A binder for this site on a putative transcriptional regulator from Actinomycetes faces a mixed surface: nonpolar helical side chains lie among charged groups, mostly arginines, and beside loops with exposed backbone.

Target sequence: MREEVLQAAGELLFTEGMGGFTIDKVAALSGASKMTIYKWWPSKGALALDGYFRKVEPDLNFPDSGEIERDLRAQMRAFLGVIRDTAAGAIIGELIGQAQVDPELKAAFLQRYSGPRRALAVAAIRRAQERGQLRANVDPEVMVDQLWGRLLPPATCA

Starting minibinder sequence: MSPQFREADAILRNLIRSFVDPEAAPFVLETVIDFFETVFGPFSPEEKRLLREAAEEEAEEMRQ

A model of the two together, with the target as the first chain:
């Protein structure tokens, strides 16, 4: 039942966006009760986050070809492919916006999705340094944070 | 020049300098342009020319 709820949430998000996303509709589509859904997801935002990433995660990968420039480009193109999908880009933008005013949603996003992907990027940079492809004096965490910090839109609500 | 051009130029140069092999520069350039244009909209032809020149400048310095 948990997987059926996630599948329904993801399909509803990509069909109707965040504006059409309600717990009532997910319950109807999945066959789960609202009580069952709230047992696993305390809020609409939490369910939307998990449904979104279940839908897009197969398209997000970090290859390890042994050549860091190829692997970084492949990762960036995979991420850009998700963003270029108008529905996926709009949904993640709204979820990031909600996370700015919902600390519990922000913590879930960082802990379950952005943090693990950051760690994969750092690990790939360390392996590239060990292979002699990237200079040893580059701090892998600084490099990843510098890239993401310069490429992410600034927060609009502080 | 646009604010996103200045950010792209800085990131491009830092990334290229992080590589041991200067021949990585064209791949870094393509990746940075693709990302910035997707997120912030297209660079002008002049901005693309300047980013291309920046990448070659870094690669040439690395060969020395």
């Amino acid at each position: 039942m948990r997987e059926e709820v996630l599948q329904a949430a993801g399909e509803l998000l990509f069909t109707e966006g965040m504006g059409g996303f309600t717990i009532d509709k997910v319950a109807a589509l999945s066959g789960a009760s609202k009580m069952t859904i709230y047992k696993w997801w305390p809020s609409k935002g939490a369910l939307a986050l998990d449904g979104y990433f279940r839908k897009v995660e197969p398209d997000l990968n970090f290859p390890d070809s042994g050549e860091i420039e190829r692997d970084l480009r492949a990762q960036m193109r995979a991420f850009l492919g998700v963003i270029r999908d108008t529905a996926a880009g709009a949904i993640i933008g709204e979820l990031i916006g909600q996370a700015q005013v919902d600390p519990e949603l922000k913590a879930a996003f960082l802990q379950r999705y952005s943090g693990p992907r950051r760690a994969l990027a750092v690990a790939a940079i360390r392996r590239a340094q060990e292979r002699g492809q990237l200079r040893a004096n580059v701090d892998p965490e600084v490099m990843v944070d510098q890239l993401w910090g310069r490429l992410l839109p600034p927060a609009t609500c502080a | 020049m646009s604010p996103q051009f200045r950010e792209a130029d800085a990131i491009l140069r830092n990334l290229i300098r992080s590589f041991v092999d200067p021949e990585a520069a064209p791949f870094v350039l393509e990746t940075v342009i693709d990302f910035f244009e997707t997120v912030f909209g297209p660079f002008s032809p002049e901005e693309k020319r300047l980013l291309r020149e920046a990448a070659e400048e870094e690669a040439e310095e690395m060969r020395q």

All structures and binding outcomes here are computational predictions, with no measurement behind them.

The 64-residue binder meets the site with two helices and their connecting loop. Substitutions always refer to the binder, and every residue numbered above 64 belongs to the target. Each variant is made from and compared with the current lead, initially the starting design.

Phe35Glu replaces a ring on the second helix that rests against target Met76, Phe79, Leu80 and Leu151. It is expected to reduce affinity greatly. No reliable pose emerges, but a carboxylate is plausibly a poor match for these nonpolar neighbours.

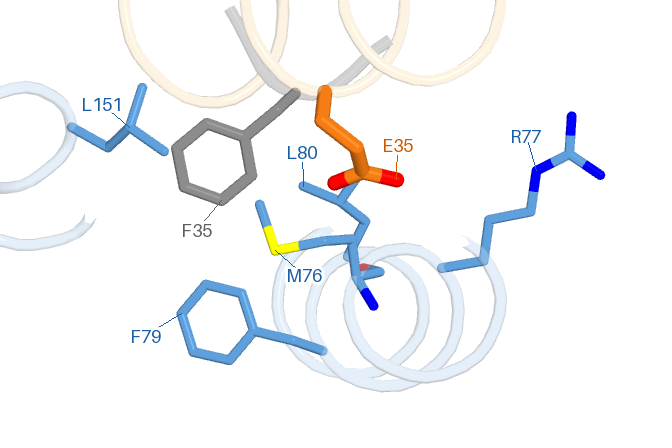
Phe35Glu laid onto the earlier pose near Met76, Phe79, Leu80 and Leu151, with the old side chain gray, the new one orange and target residues blue. Throughout, dashed lines are the polar contacts of just the one model drawn; only those that persist from model to model count as bonds in the text.

In the first helix, Glu7Asn alters a residue that forms a salt bridge with target Arg150. Predicted affinity falls. The variant cannot be placed with confidence, though a neutral, shorter amide would presumably forfeit the attraction to the arginine.

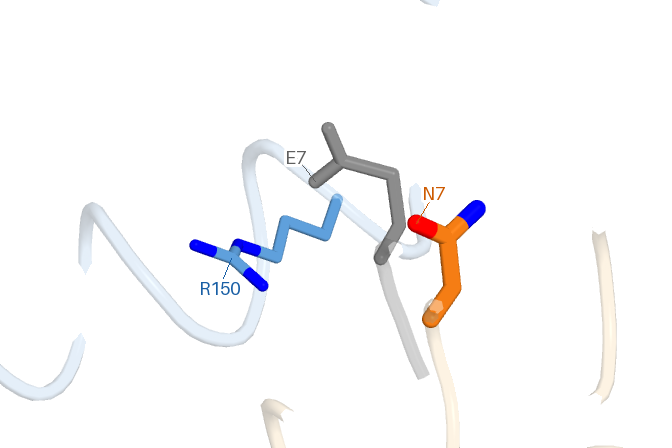
Glu7Asn beside target Arg150.

Ser18Ala/Phe40Glu changes both helices. Ser18 shares a backbone hydrogen bond with target Arg135, while Phe40 only grazes Leu151. The pair is expected to enhance affinity greatly and becomes the current lead. Ala18 keeps the backbone bond and adds packing against Val138, and Glu40 forms a salt bridge with Arg150. Nearby, Ile11 shifts from Arg150 to Gln146, Leu15 gains Leu147, and Phe19 loses its contacts with Ile68 and Arg135. Both the added packing and the charge pair could help, but this variant does not separate them.

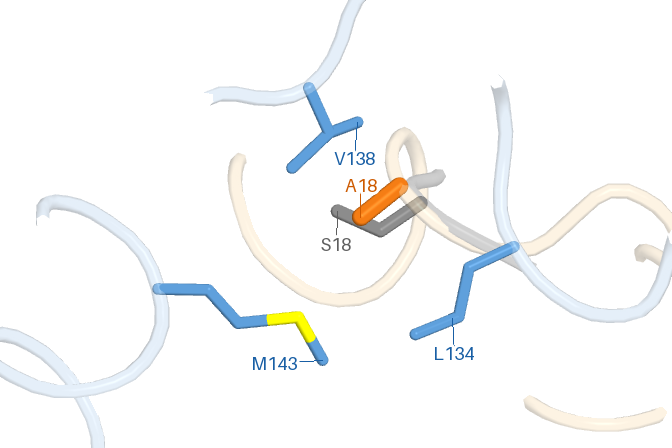
Ser18Ala with target Leu134, Val138 and Met143.

Phe27Asp/Asp34Glu acts on the second helix, where Phe27 lies against target Glu69, Leu72 and Arg73, and Asp34 touches Leu80 and pairs with Arg84. A large loss of affinity is predicted. Asp27 retains only Glu69, bringing like charges together, while Glu34 pairs with Arg77, which loses its bridge to binder Glu30. Repulsion, lost ring packing and rearranged salt bridges may all contribute.

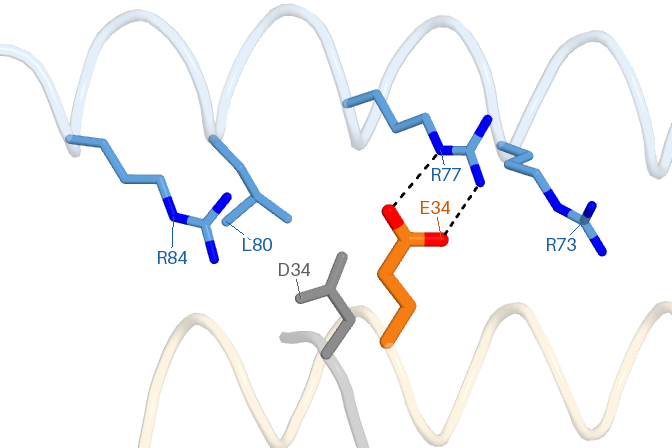
Asp34Glu among target Arg73, Arg77, Leu80 and Arg84.

In the binder loop, Val20Leu lengthens a residue that hydrogen bonds to target Gln133 backbone to backbone and fits against Gln133, Leu134 and Arg135. This is expected to reduce affinity sharply. No dependable bound arrangement results, so contacts cannot explain why such a conservative change costs so much.

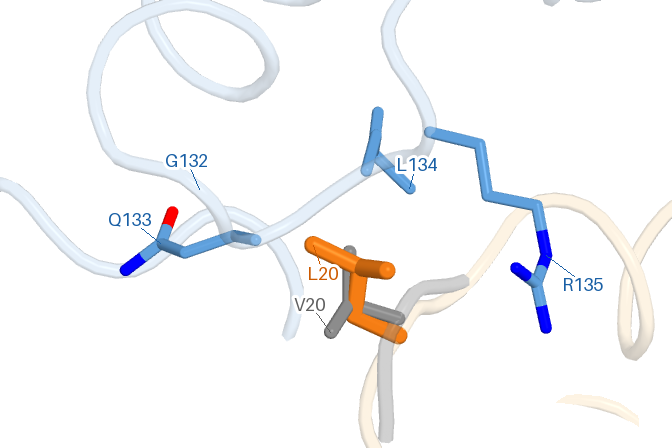
Val20Leu beside the target loop from Gly132 to Arg135.

Phe27Asn/Asp34Phe removes the ring lying on target Glu69, Leu72 and Arg73, and puts a ring in place of the acid that meets Leu80 and Arg84. Modelled affinity drops steeply, and the pose is uncertain. The variant probably sacrifices both a packing surface and a salt bridge, in unknown proportions.

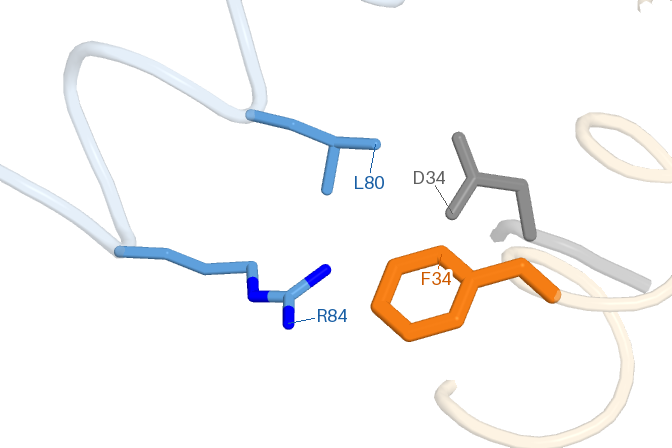
Asp34Phe with target Leu80 and Arg84.

Val20Pro/Val39Thr replaces two valines, one bonded to the target loop at Gln133 and the other just brushing Arg150 and Leu151. The combination is expected to reduce affinity greatly. Pro20 still touches Gln133 and Leu134 but loses Arg135 and the backbone hydrogen bond, consistent with proline's lack of an amide hydrogen. Thr39 remains in marginal contact. These changes do not establish which substitution is responsible.

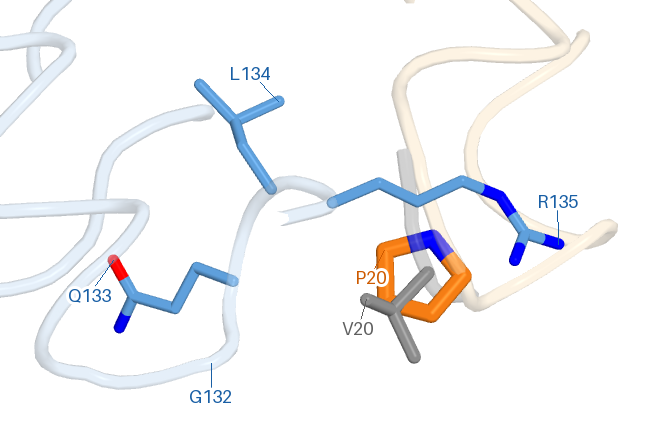
Val20Pro near target Gln133, Leu134 and Arg135.

Phe27Ile/Thr31Ser shrinks neighbouring side chains on the second helix: Phe27 covers target Glu69, Leu72 and Arg73, and Thr31 meets Met76. Computed affinity is much lower. Ile27 exchanges Leu72 for Arg70, Ser31 scarcely reaches Met76, and Val20 loses its packing with Leu134 and Arg135. Together, the smaller residues probably fill this stretch of the interface less well.

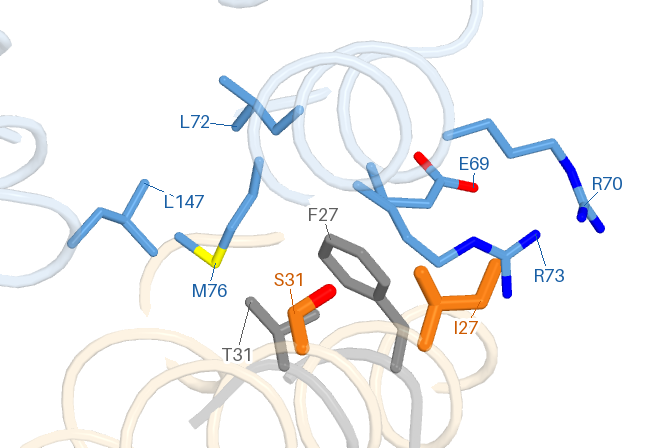
Phe27Ile/Thr31Ser with target Glu69, Arg70, Leu72, Arg73 and Met76.

Ile11Val/Phe27Asp shortens the residue touching target Gln146 and again replaces the ring over Glu69, Leu72 and Arg73. A large reduction in affinity is expected. Val11 makes only slight contact, Asp27 sits close to the negative Glu69, and Asp34 leaves Leu80 and Arg84 for Arg77. The recurring charge clash makes Asp27 a likely contributor, although neither variant containing it isolates its effect.

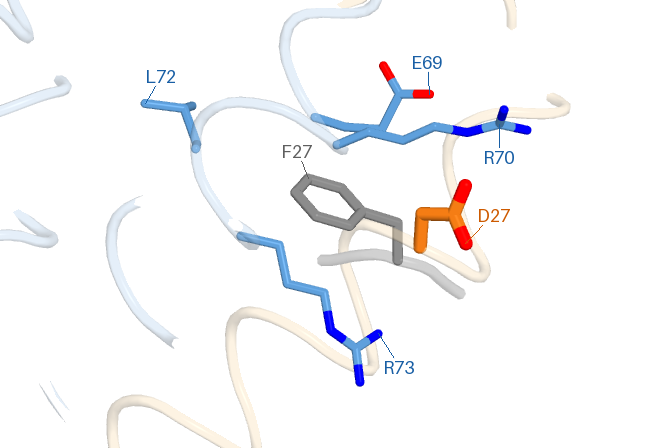
Phe27Asp among target Glu69, Arg70, Leu72 and Arg73.

Phe27Tyr adds just a hydroxyl to the ring that contacts target Glu69, Leu72 and Arg73. It is expected to reduce affinity. Tyr27 keeps Glu69 and hydrogen bonds to Arg70 but leaves Leu72 and Arg73, while Asp34 loses Leu80 and Arg84. Accommodating the hydroxyl may shift the ring at a cost that the new bond does not repay.

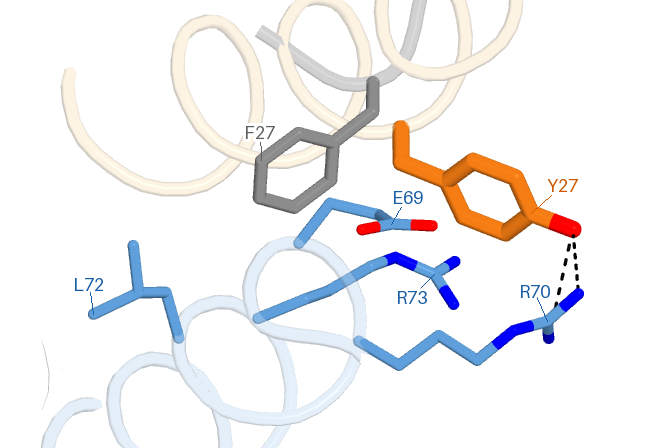
Phe27Tyr with target Glu69, Arg70, Leu72 and Arg73.

Phe35Lys replaces a ring that, in the current lead, contacts target Leu80, Arg150 and Leu151. The substitution is expected to enhance affinity and is carried forward alongside Ala18 and Glu40. Lys35 lies against Leu147 and Leu151 and hydrogen bonds to the backbone of Gln146 and Gly149, while Ala18 gains Met143. Lysine's methylene chain probably preserves nonpolar packing as its amine reaches backbone carbonyls. Glutamate cannot donate those bonds, which may explain the opposite outcomes of the two charges here.

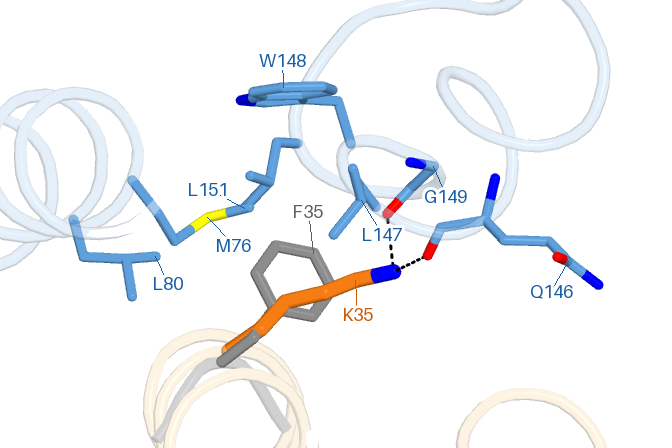
Phe35Lys with target Gln146, Leu147, Gly149 and Leu151.

Val20Pro is now made alone, at the residue that bonds to target Gln133 and also touches Leu134 and Arg135. Predicted affinity is essentially unchanged, and the current lead keeps valine. Pro20 retains packing with Gln133 and Leu134 without the backbone bond, Ala18 loses Met143, and Lys35 loses its bond to Gly149. The bond to Gln133 thus appears dispensable here. This casts suspicion on Val39Thr in the earlier pair, although that variant also lacked Lys35.

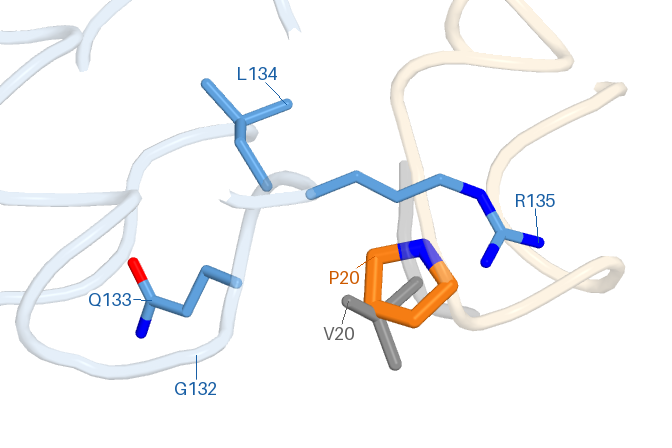
Val20Pro beside target Gly132, Gln133, Leu134 and Arg135.

Thr38Arg changes a second-helix residue that nestles against target Leu80 and Ile83 and hydrogen bonds to Arg84. Affinity is expected to decline. Arg38 only skims Leu80 and Arg84, Asp34 loses Leu80, and Lys35 loses its bond to Gly149. A long cation probably fits poorly next to a target arginine, where threonine offers compact packing and a hydroxyl.

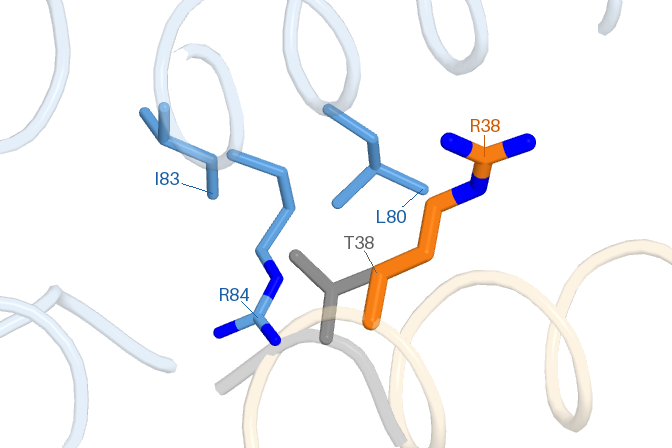
Thr38Arg near target Leu80, Ile83 and Arg84.

Ala18Gln/Val20Gln places amides at two positions that bond to the target loop's backbone. Ala18 also touches Val138 and Met143, and Val20 lies along Gln133 to Arg135. The pair is expected to reduce affinity. Both backbone bonds persist and Gln20 keeps valine's partners, while Gln18 trades Met143 for a hydrogen bond to Gln146. Burying polar groups may cost more than that bond returns, but neither substitution can be singled out.

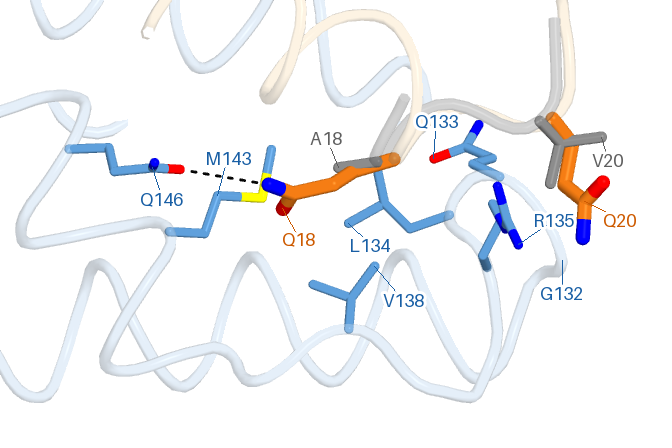
Ala18Gln/Val20Gln with target Gln133, Arg135, Val138, Met143 and Gln146.

Val20Lys/Thr38Gln alters the valine on target Gln133, Leu134 and Arg135, together with the threonine at Leu80, Ile83 and Arg84. Weaker binding is predicted. Lys20 keeps the backbone bond but loses Leu134, whereas Gln38 preserves threonine's contacts and adds Leu151. The contacts offer little explanation, though a positive charge near Arg135 may be unfavorable.

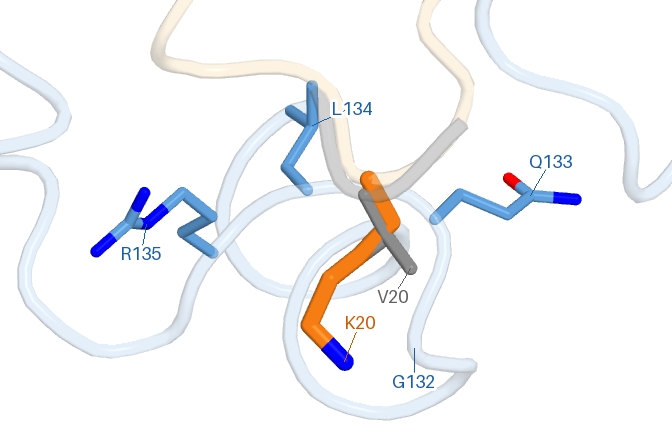
Val20Lys near target Gln133, Leu134 and Arg135.

Gln4Tyr/Val20Pro combines a first-helix position that has no stable target contact with the loop position bonded to Gln133. Expected affinity stays about level, and neither substitution is retained. Tyr4 finds no lasting partner, Pro20 again touches only Gln133 and Leu134, and Lys35 loses Leu151. The result agrees with proline being tolerated in this lead.

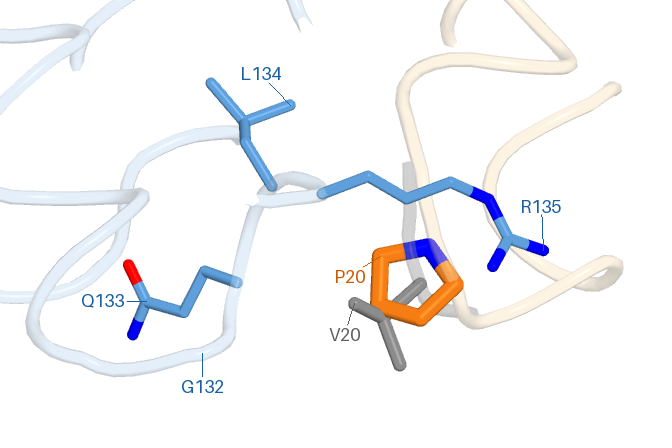
Val20Pro alongside the target loop from Gly132 to Arg135.

Phe19Glu/Thr31Phe replaces the loop ring that contacts target Glu69, Leu134 and Met143, and enlarges the residue facing Met76. It is expected to reduce affinity severely. With no trustworthy pose, the causes are conjectural: Glu19 could lose nonpolar packing and repel Glu69, while Phe31 could crowd Met76.

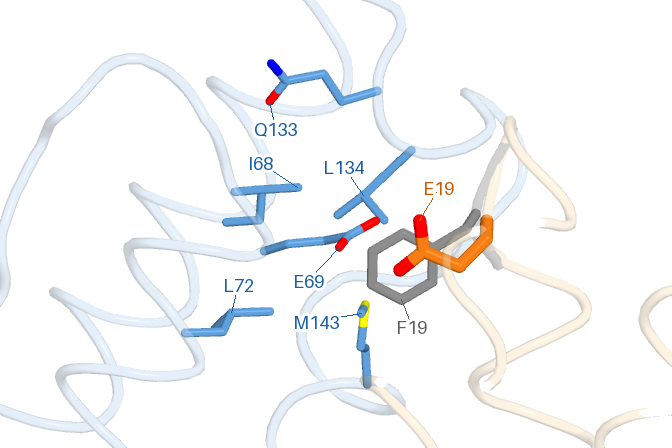
Phe19Glu laid onto the earlier pose near target Glu69, Leu134 and Met143.

Glu40Phe restores the starting residue in place of the acid that lies against target Arg150 and forms a salt bridge with it. Predicted affinity falls greatly, so Glu40 stays. The variant has no well-defined pose, but this single reversal shows that glutamate matters in the model, probably through its charge pair. It leaves the separate contribution of Ala18 unresolved.

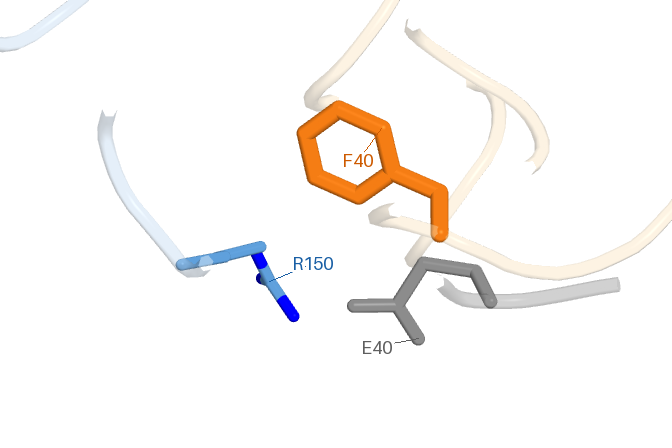
Glu40Phe laid onto the earlier pose beside target Arg150.

The best-ranked design overall is Ser18Ala/Phe35Lys/Phe40Glu, which has a confidently modelled interface and is expected to bind far more strongly than the start.

Final sequence: MSPQFREADAILRNLIRAFVDPEAAPFVLETVIDKFETVEGPFSPEEKRLLREAAEEEAEEMRQ

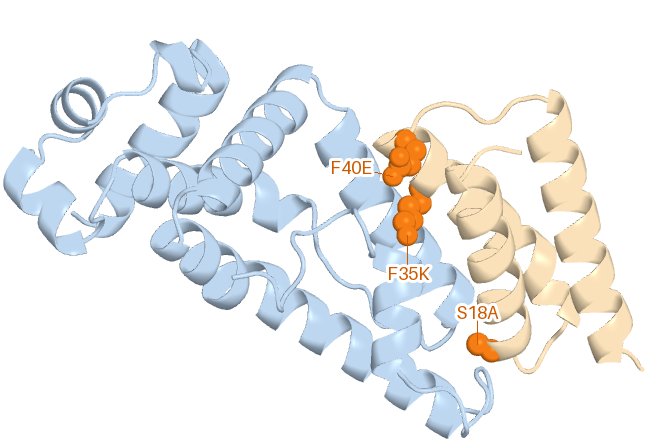
The final complex, with the target pale blue, the binder pale orange and the side chains that differ from the start as orange spheres.

For this target, the predictions favor acids facing arginines: binder Glu7 and Glu40 at Arg150 have direct support from single substitutions, while the final model also pairs Glu30 with Arg73 and Arg77, and Asp34 with Arg84. At position 35 they favor lysine, which combines packing against Leu147 and Leu151 with hydrogen bonds to target backbone. Position 27 is best served by phenylalanine reaching Leu72, and position 38 by a compact threonine. Evidence from paired substitutions also supports keeping Ile11, Phe19, Thr31, Val39 and a small alanine at 18. At position 20, valine suits the target loop, and proline is tolerated in the final background.

The predictions disfavor acids at position 35 or near target Glu69, arginine at 38, leucine at 20, and removal of either partner of Arg150. They also caution against adding a side-chain hydrogen bond at the expense of existing packing at positions 18 and 27.